Reshaping a minibinder for an Actinomadura anti-sigma factor antagonist

The starting design is a 64-residue minibinder with three helices, and it has no clearly defined resting place on its target, an anti-sigma factor antagonist from Actinomadura. All structures and binding outcomes here are computed, not measured.

Target sequence: MSHRHLPGGVTVVSVAGEVDLRTADRLHAYLQQARRSPAEHLVLDLTDTPLLDSTGLQVLVNAHLYATAHGATIRVAALAPMVQRVFAITRLDAHIGVHPTVEDALLAALTGRRPGGGSDDGNGLGGNTAHGESA

Starting binder: MSKEELIEDFKRKMKKLLDENDPDPEDFDELIEELKPFSKEKLKKQLNNYYEIFKFIFPFLASQ

Each round makes substitutions in the best binder so far, called the parent sequence, and compares the result with it.

In round 1, what do F28W in helix 2 and E52K, I57L and F58W in helix 3 do? Prediction: the variant comes out behind. The substitutions enlarge aromatic rings, reverse a charge and reshape an aliphatic side chain, but the binder's placement stays uncertain, so contacts cannot explain the decline.

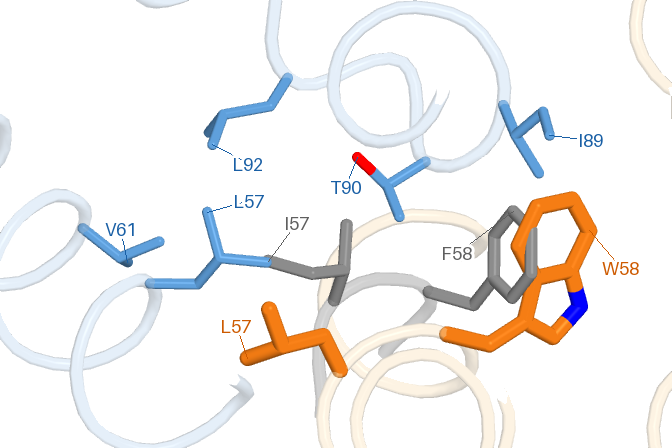
I57L and F58W near target Leu57, Val61, Ile89, Thr90 and Leu92, with old side chains in gray, new ones in orange and target residues in blue. Throughout, dashed lines are the polar contacts of just the one model drawn; the text follows the consensus of the predictions, so the two can differ.

Round 2 tries D27Q and E34I in helix 2 with N49Y and F58N in helix 3. How does it compare? Prediction: it is inferior by the score. Removing acidic groups and trading aromatic for polar character still leaves no dependable interface to interpret. The starting design remains the parent sequence.

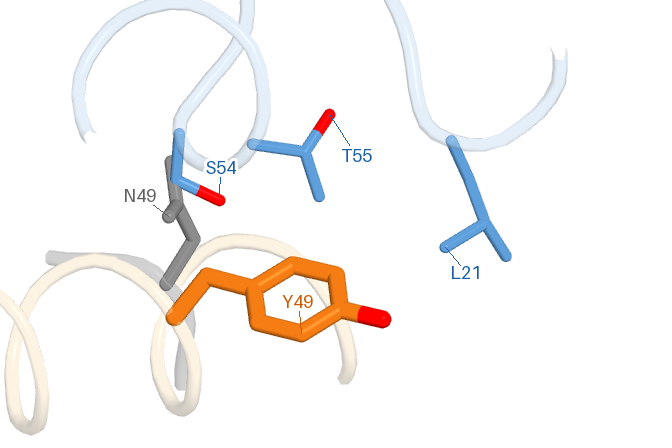
N49Y near target Leu21, Ser54 and Thr55, with the old binder laid onto the new pose.

What happens in round 3, with D27A in helix 2 and I53M and F54L in helix 3? Prediction: the variant comes out far ahead, and becomes the parent sequence. The binder now has a defined position. Its Ala27 sits against target Ala88 and Ile89, its Leu54 also meets Ile89, and its Met53 stretches across target Asp53, Ser54, Leu57 and Val86. Shedding a charge beside nonpolar residues and gaining a flexible hydrophobic chain could both help, but no single substitution can be credited.

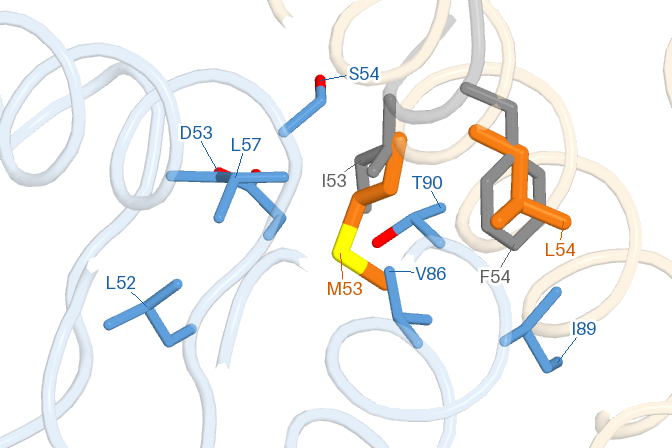
I53M and F54L among target Asp53, Ser54, Leu57, Val86 and Ile89.

Round 4 makes only D24N, in the loop before helix 2. What follows? Prediction: affinity is modelled as higher, and Asn24 is carried forward. Like the aspartate, it touches target Ile89 and shares a backbone-to-backbone hydrogen bond with it. Elsewhere, binder Asn49, Tyr50 and Leu54 gain contact with target Met82, Arg85 and Val86 respectively, while binder Glu30 loses some packing against Arg85. A neutral amide may be easier to seat beside Ile89 than a charged carboxylate.

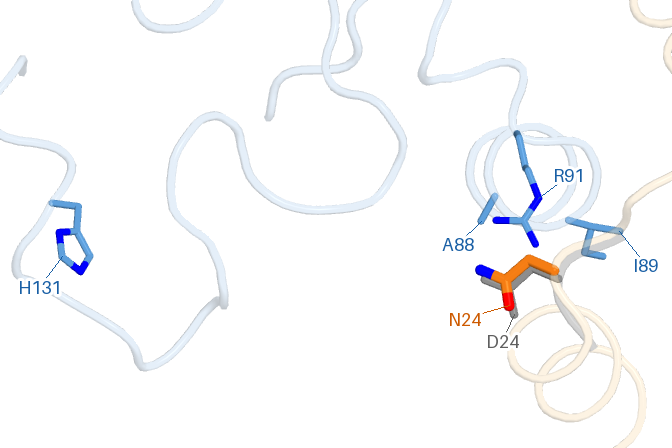
D24N with target Ala88, Ile89 and Arg91.

How does round 5 fare, with E30I in helix 2 and M53T, I57Q and F58W in helix 3? Prediction: it is far less likely to bind, by the model. In the parent sequence, Glu30 forms a salt bridge with target Arg85, Met53 spans a broad patch, Ile57 meets target Leu57, Thr90 and Leu92, and Phe58 touches Thr90. The variant can no longer be placed reliably, plausibly because polar groups replace central hydrophobic ones.

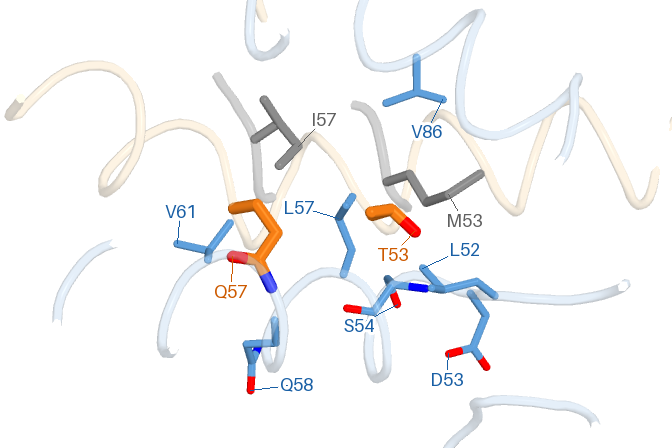
M53T and I57Q near target Ser54, Leu57, Val61 and Val86, with the variant laid onto the earlier pose.

Round 6 combines D22I in the loop, A27E in helix 2, and F60I and L61S in helix 3. What is the effect? Prediction: the set is expected to be damaging. Binder Glu27 gains a salt bridge to target Arg85, and binder Ser61 hydrogen-bonds to the backbone of target Thr90, though it loses Leu61's contact with His95. Binder Ile22 forfeits the aspartate's salt bridge and hydrogen bond to target Arg91. Binder Ile60 reaches only target Val61, where phenylalanine also covered Leu65 and Leu92. The new polar bonds apparently do not repay these losses.

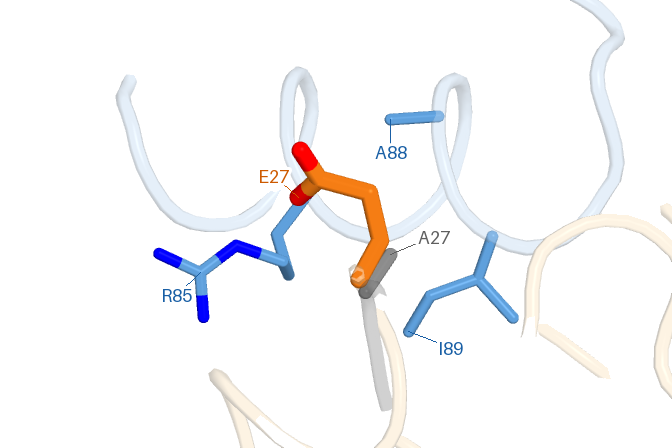
A27E with target Arg85, Ala88 and Ile89.

In round 7, what comes of A27V in helix 2 plus Y50L, I57V and L61A in helix 3? Prediction: modelled affinity is much lower. Binder Val57 keeps its partners, but Val27 loses target Ala88. Binder Leu50 only grazes target Val86, where tyrosine lay against Met82, Arg85 and Val86, and binder Ala61 hardly reaches target Thr90. The binder's loop also loses backbone hydrogen bonds to target Ile89 and Arg91. Shortening several helix 3 side chains probably leaves too little surface buried.

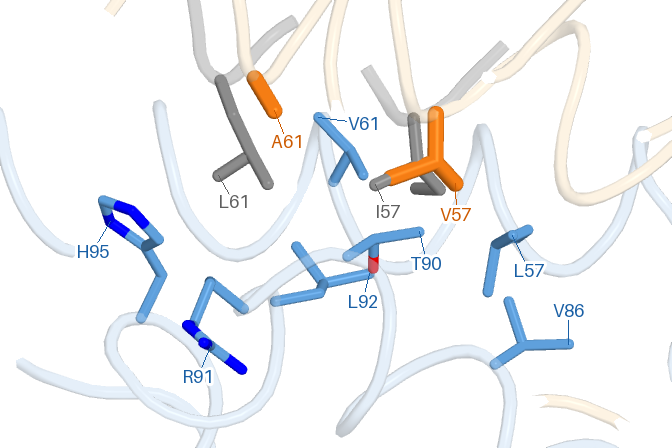
I57V and L61A near target Leu57, Thr90, Leu92 and His95.

Round 8 brings A27D and L31F to helix 2, and E52Y and M53I to helix 3. Where does it land? Prediction: far behind the parent sequence. The binder shifts, and its Asn24 separates from target Ile89. Binder Phe31 adds target Met82 and Val86 to the leucine's partners, but Asp27 loses Ile89, Tyr52 finds no lasting contact, and Ile53 retains only target Ser54 and Leu57. Branched isoleucine may lack methionine's reach, and the new ring may push the helix aside.

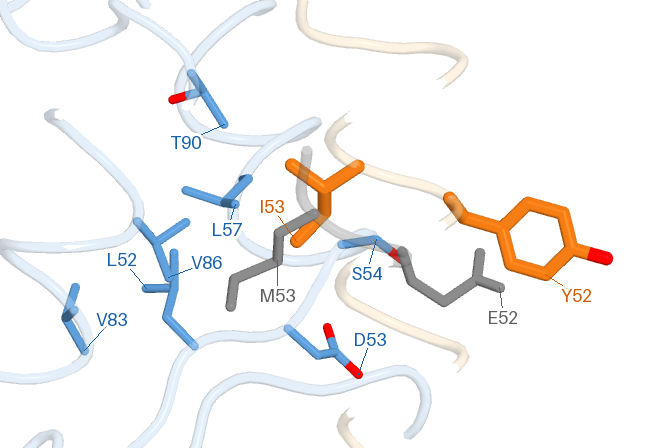
M53I and E52Y near target Asp53, Ser54, Leu57 and Val86.

What about round 9, with A27Q, F28M and E34W in helix 2 and Q46S in helix 3? Prediction: it is markedly inferior by the score. Binder Gln27 adds a hydrogen bond to the backbone of target Ile89, but Met28 only brushes that residue, which Phe28 rested against. Binder Trp34 exchanges a salt bridge with target Arg85 for contact with Met82, and Ser46 loses a faint touch on Met82. The missing phenyl ring and charge pair are both plausible causes.

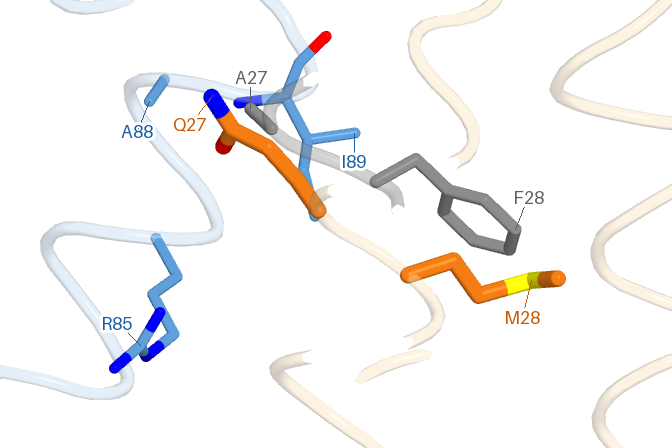
A27Q and F28M beside target Arg85, Ala88 and Ile89.

Round 10 makes F38M alone, in the loop after helix 2. What does it do? Prediction: the substitution is tolerated, with essentially no change in the computed result. Neither side chain has a consistent partner on the target, which fits that outcome. The parent sequence keeps Phe38.

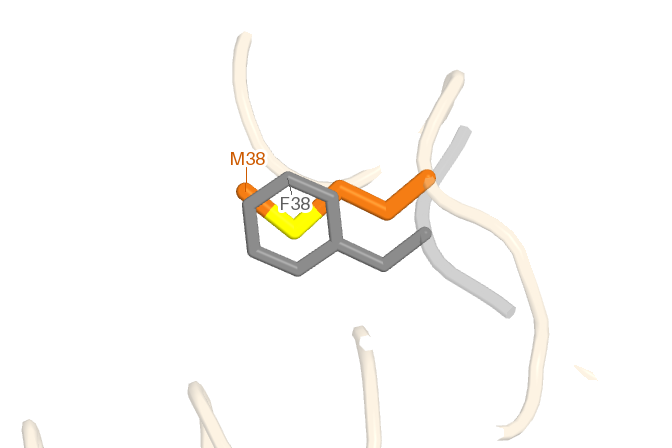
F38M, with no target residue near enough to be drawn.

How do L31M in helix 2 and L54I, F60Y and L61A in helix 3 perform in round 11? Prediction: the variant is less likely to bind, by the model. Binder Met31 keeps target Arg85 and Ile89, and binder Ile54 adds Thr90. However, binder Tyr60 loses target Leu92, while Ala61 gives up Leu92 and His95 and scarcely meets Thr90. Thinner coverage at this end of the site is a likely explanation.

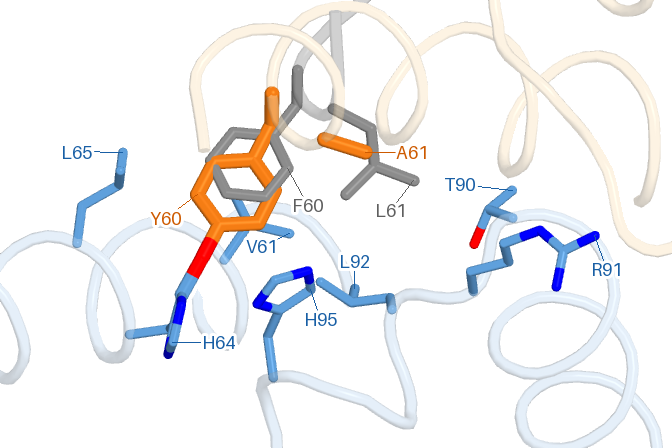
F60Y and L61A near target Val61, Leu65, Thr90, Leu92 and His95.

Round 12 joins E30A and E34D in helix 2, F38M in the loop and F60W in helix 3. What results? Prediction: the combination is expected to be advantageous, and becomes the parent sequence. Binder Trp60 retains target Val61, Leu65 and Leu92 and extends to His64. Binder Ala30 swaps a salt bridge for simple contact with target Arg85, while Asp34 preserves the charge pairing there. Binder Met38 now reaches target Met82, although the binder's Met53 loses it. The broader tryptophan ring is an appealing explanation, but it is not tested alone.

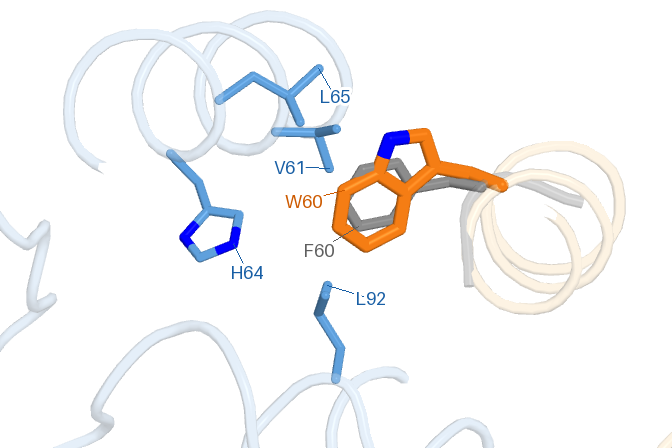
F60W with target Val61, His64, Leu65 and Leu92.

In round 13, what is the effect of F28L by itself, in helix 2? Prediction: computed affinity is much lower. Both side chains touch target Ile89, so the contacts do not explain the drop. The phenyl ring may fill the space more completely or brace the binder's own fold.

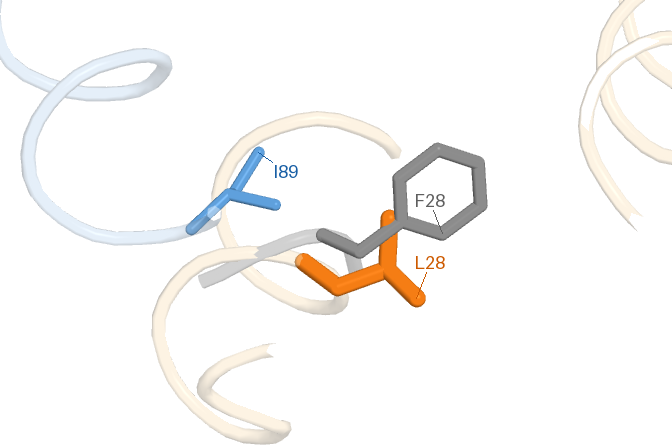
F28L beside target Ile89.

Round 14 pairs P23L in the loop with M53R, W60I and L61H in helix 3. How does it do? Prediction: it comes out far behind. Binder Leu23 keeps the backbone hydrogen bond to target Arg91 and adds contact with Thr90. Binder Arg53 hydrogen-bonds to the backbone of target Leu52 but brings a charge into a largely nonpolar patch. Binder Ile60 and His61 lose steady contact altogether, and Phe56 leaves target Leu57 and Val61, suggesting that the end of helix 3 loses its grip.

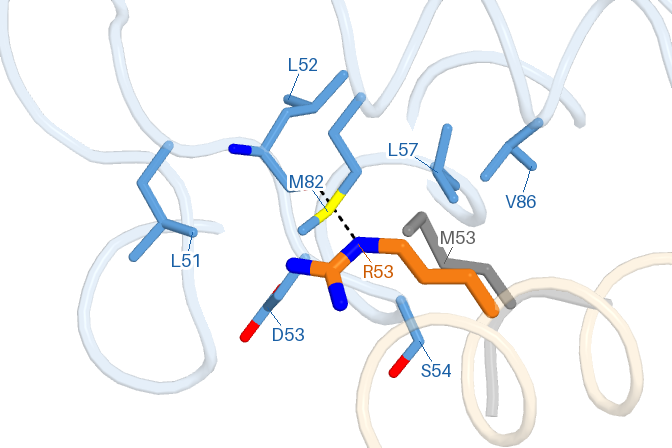
M53R among target Leu52, Asp53, Leu57, Met82 and Val86.

What do D29E in helix 2, P37K in the following loop and I57A in helix 3 do in round 15? Prediction: the variant is inferior by the score. Binder positions 29 and 37 have no regular target partner before or after. Binder Ala57 keeps target Thr90 but cannot reach Leu57 or Leu92. That gap in the hydrophobic packing is the likeliest cause, though removing a proline could also matter.

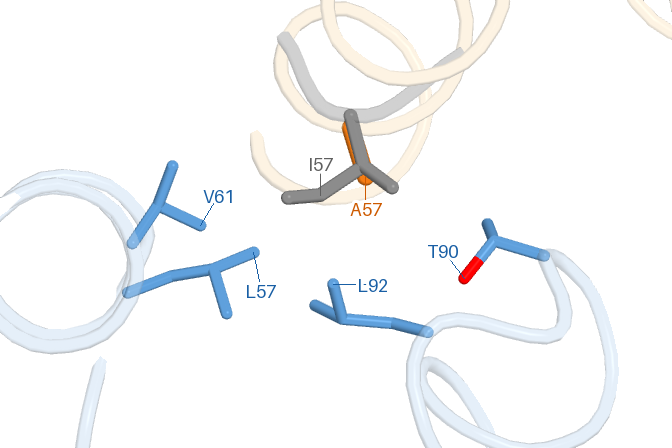
I57A with target Leu57, Val61, Thr90 and Leu92.

Round 16 tries K13Q in helix 1, F28L in helix 2 and I57A in helix 3. What is the outcome? Prediction: binding is modelled as far less likely. Binder position 13 stays out of the interface, Leu28 still touches target Ile89, and Ala57 again loses target Leu57 and Leu92. Since F28L alone gives a large predicted drop, it could account for much of this one.

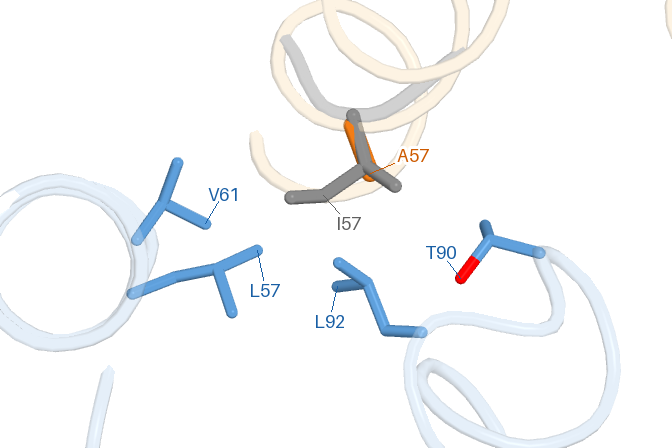
I57A near target Leu57, Thr90 and Leu92.

In round 17, how do P23A in the loop and D34E and L35E in helix 2 compare? Prediction: they are expected to be severely damaging. Binder Ala23 touches target Ile89, but the backbone hydrogen bonds from binder positions 22 to 24 to target Arg91 and Ile89 disappear. Binder Glu34 makes no salt bridge with target Arg85, and Glu35 sets a charge against nonpolar Met82. Glutamate at 34 made that bridge in earlier designs, so a looser loop or the charge at 35 is the more plausible cause.

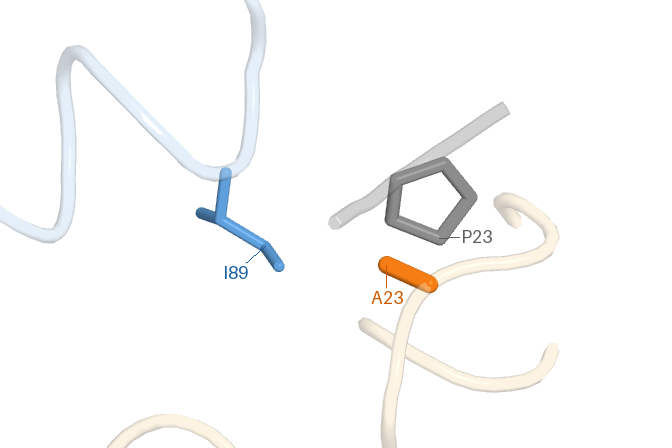
P23A beside target Ile89.

Round 18 makes D22G in the loop, A30K in helix 2, and Y50Q and W60F in helix 3. What happens? Prediction: modelled affinity is lower. Binder Gly22 loses the salt bridge and hydrogen bond to target Arg91, and Lys30 puts a positive charge against target Arg85. Binder Gln50 keeps tyrosine's hydrogen bond to the backbone of target Met82 but loses Val86, while Phe60 gives up target His64 and Leu92. Any of these could contribute.

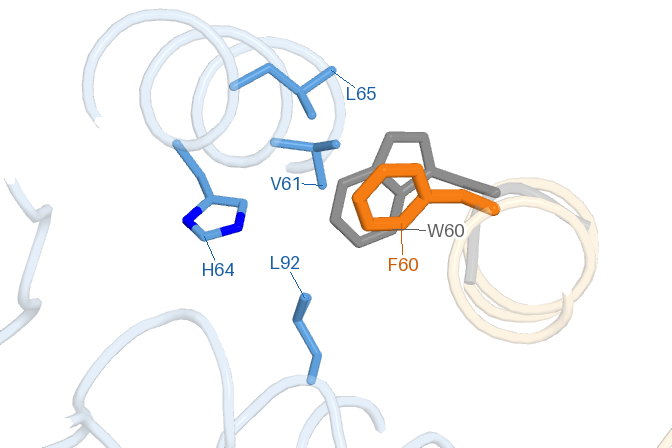
W60F with target Val61, His64, Leu65 and Leu92.

The best design overall comes from round 12 and carries D24N, D27A, E30A, E34D, F38M, I53M, F54L and F60W. It is far ahead of the starting design in the prediction, with a confidently modelled interface.

Final binder: MSKEELIEDFKRKMKKLLDENDPNPEAFDALIEDLKPMSKEKLKKQLNNYYEMLKFIFPWLASQ

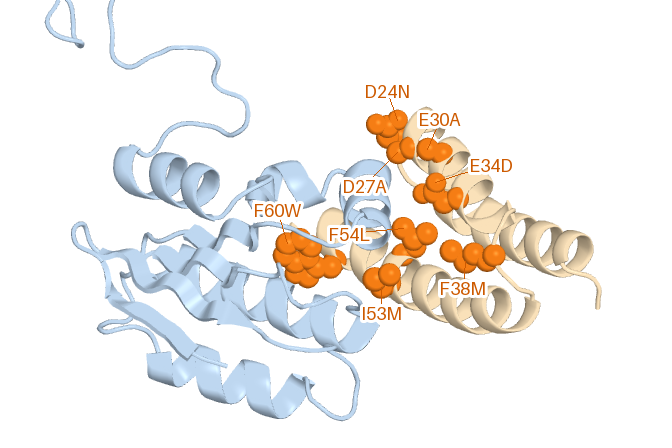
The final complex, with the target in pale blue, the binder in pale orange and side chains that differ from the start as orange spheres.

For this target, the predictions favor a continuous hydrophobic face on helix 3. On the binder, that means flexible Met53 across target Leu57 and Val86, Leu54 against Val86 and Ile89, and full-length aliphatic side chains at 57 and 61 around Thr90, Leu92 and His95. Aromatics extend the face: binder Tyr50 at target Met82, Phe56 at Leu57 and Val61, Phe58 at Ile89 and Thr90, and a broad Trp60 reaching His64 and Leu65.

The predictions also favor surrounding target Ile89 with the binder's neutral Asn24, small Ala27, aromatic Phe28 and aliphatic Leu31. Acidic side chains suit the edges, where binder Asp22 pairs with target Arg91 and binder Asp34 with Arg85, and the loop containing Pro23 supplies backbone hydrogen bonds. The models argue against replacing Phe28 with leucine, shrinking binder positions 57, 60 or 61, putting polar or charged groups in the hydrophobic face, and disturbing the loop's hold on the target. Only D24N, F28L and F38M are tested alone, so the other preferences are inferred from substitutions made together.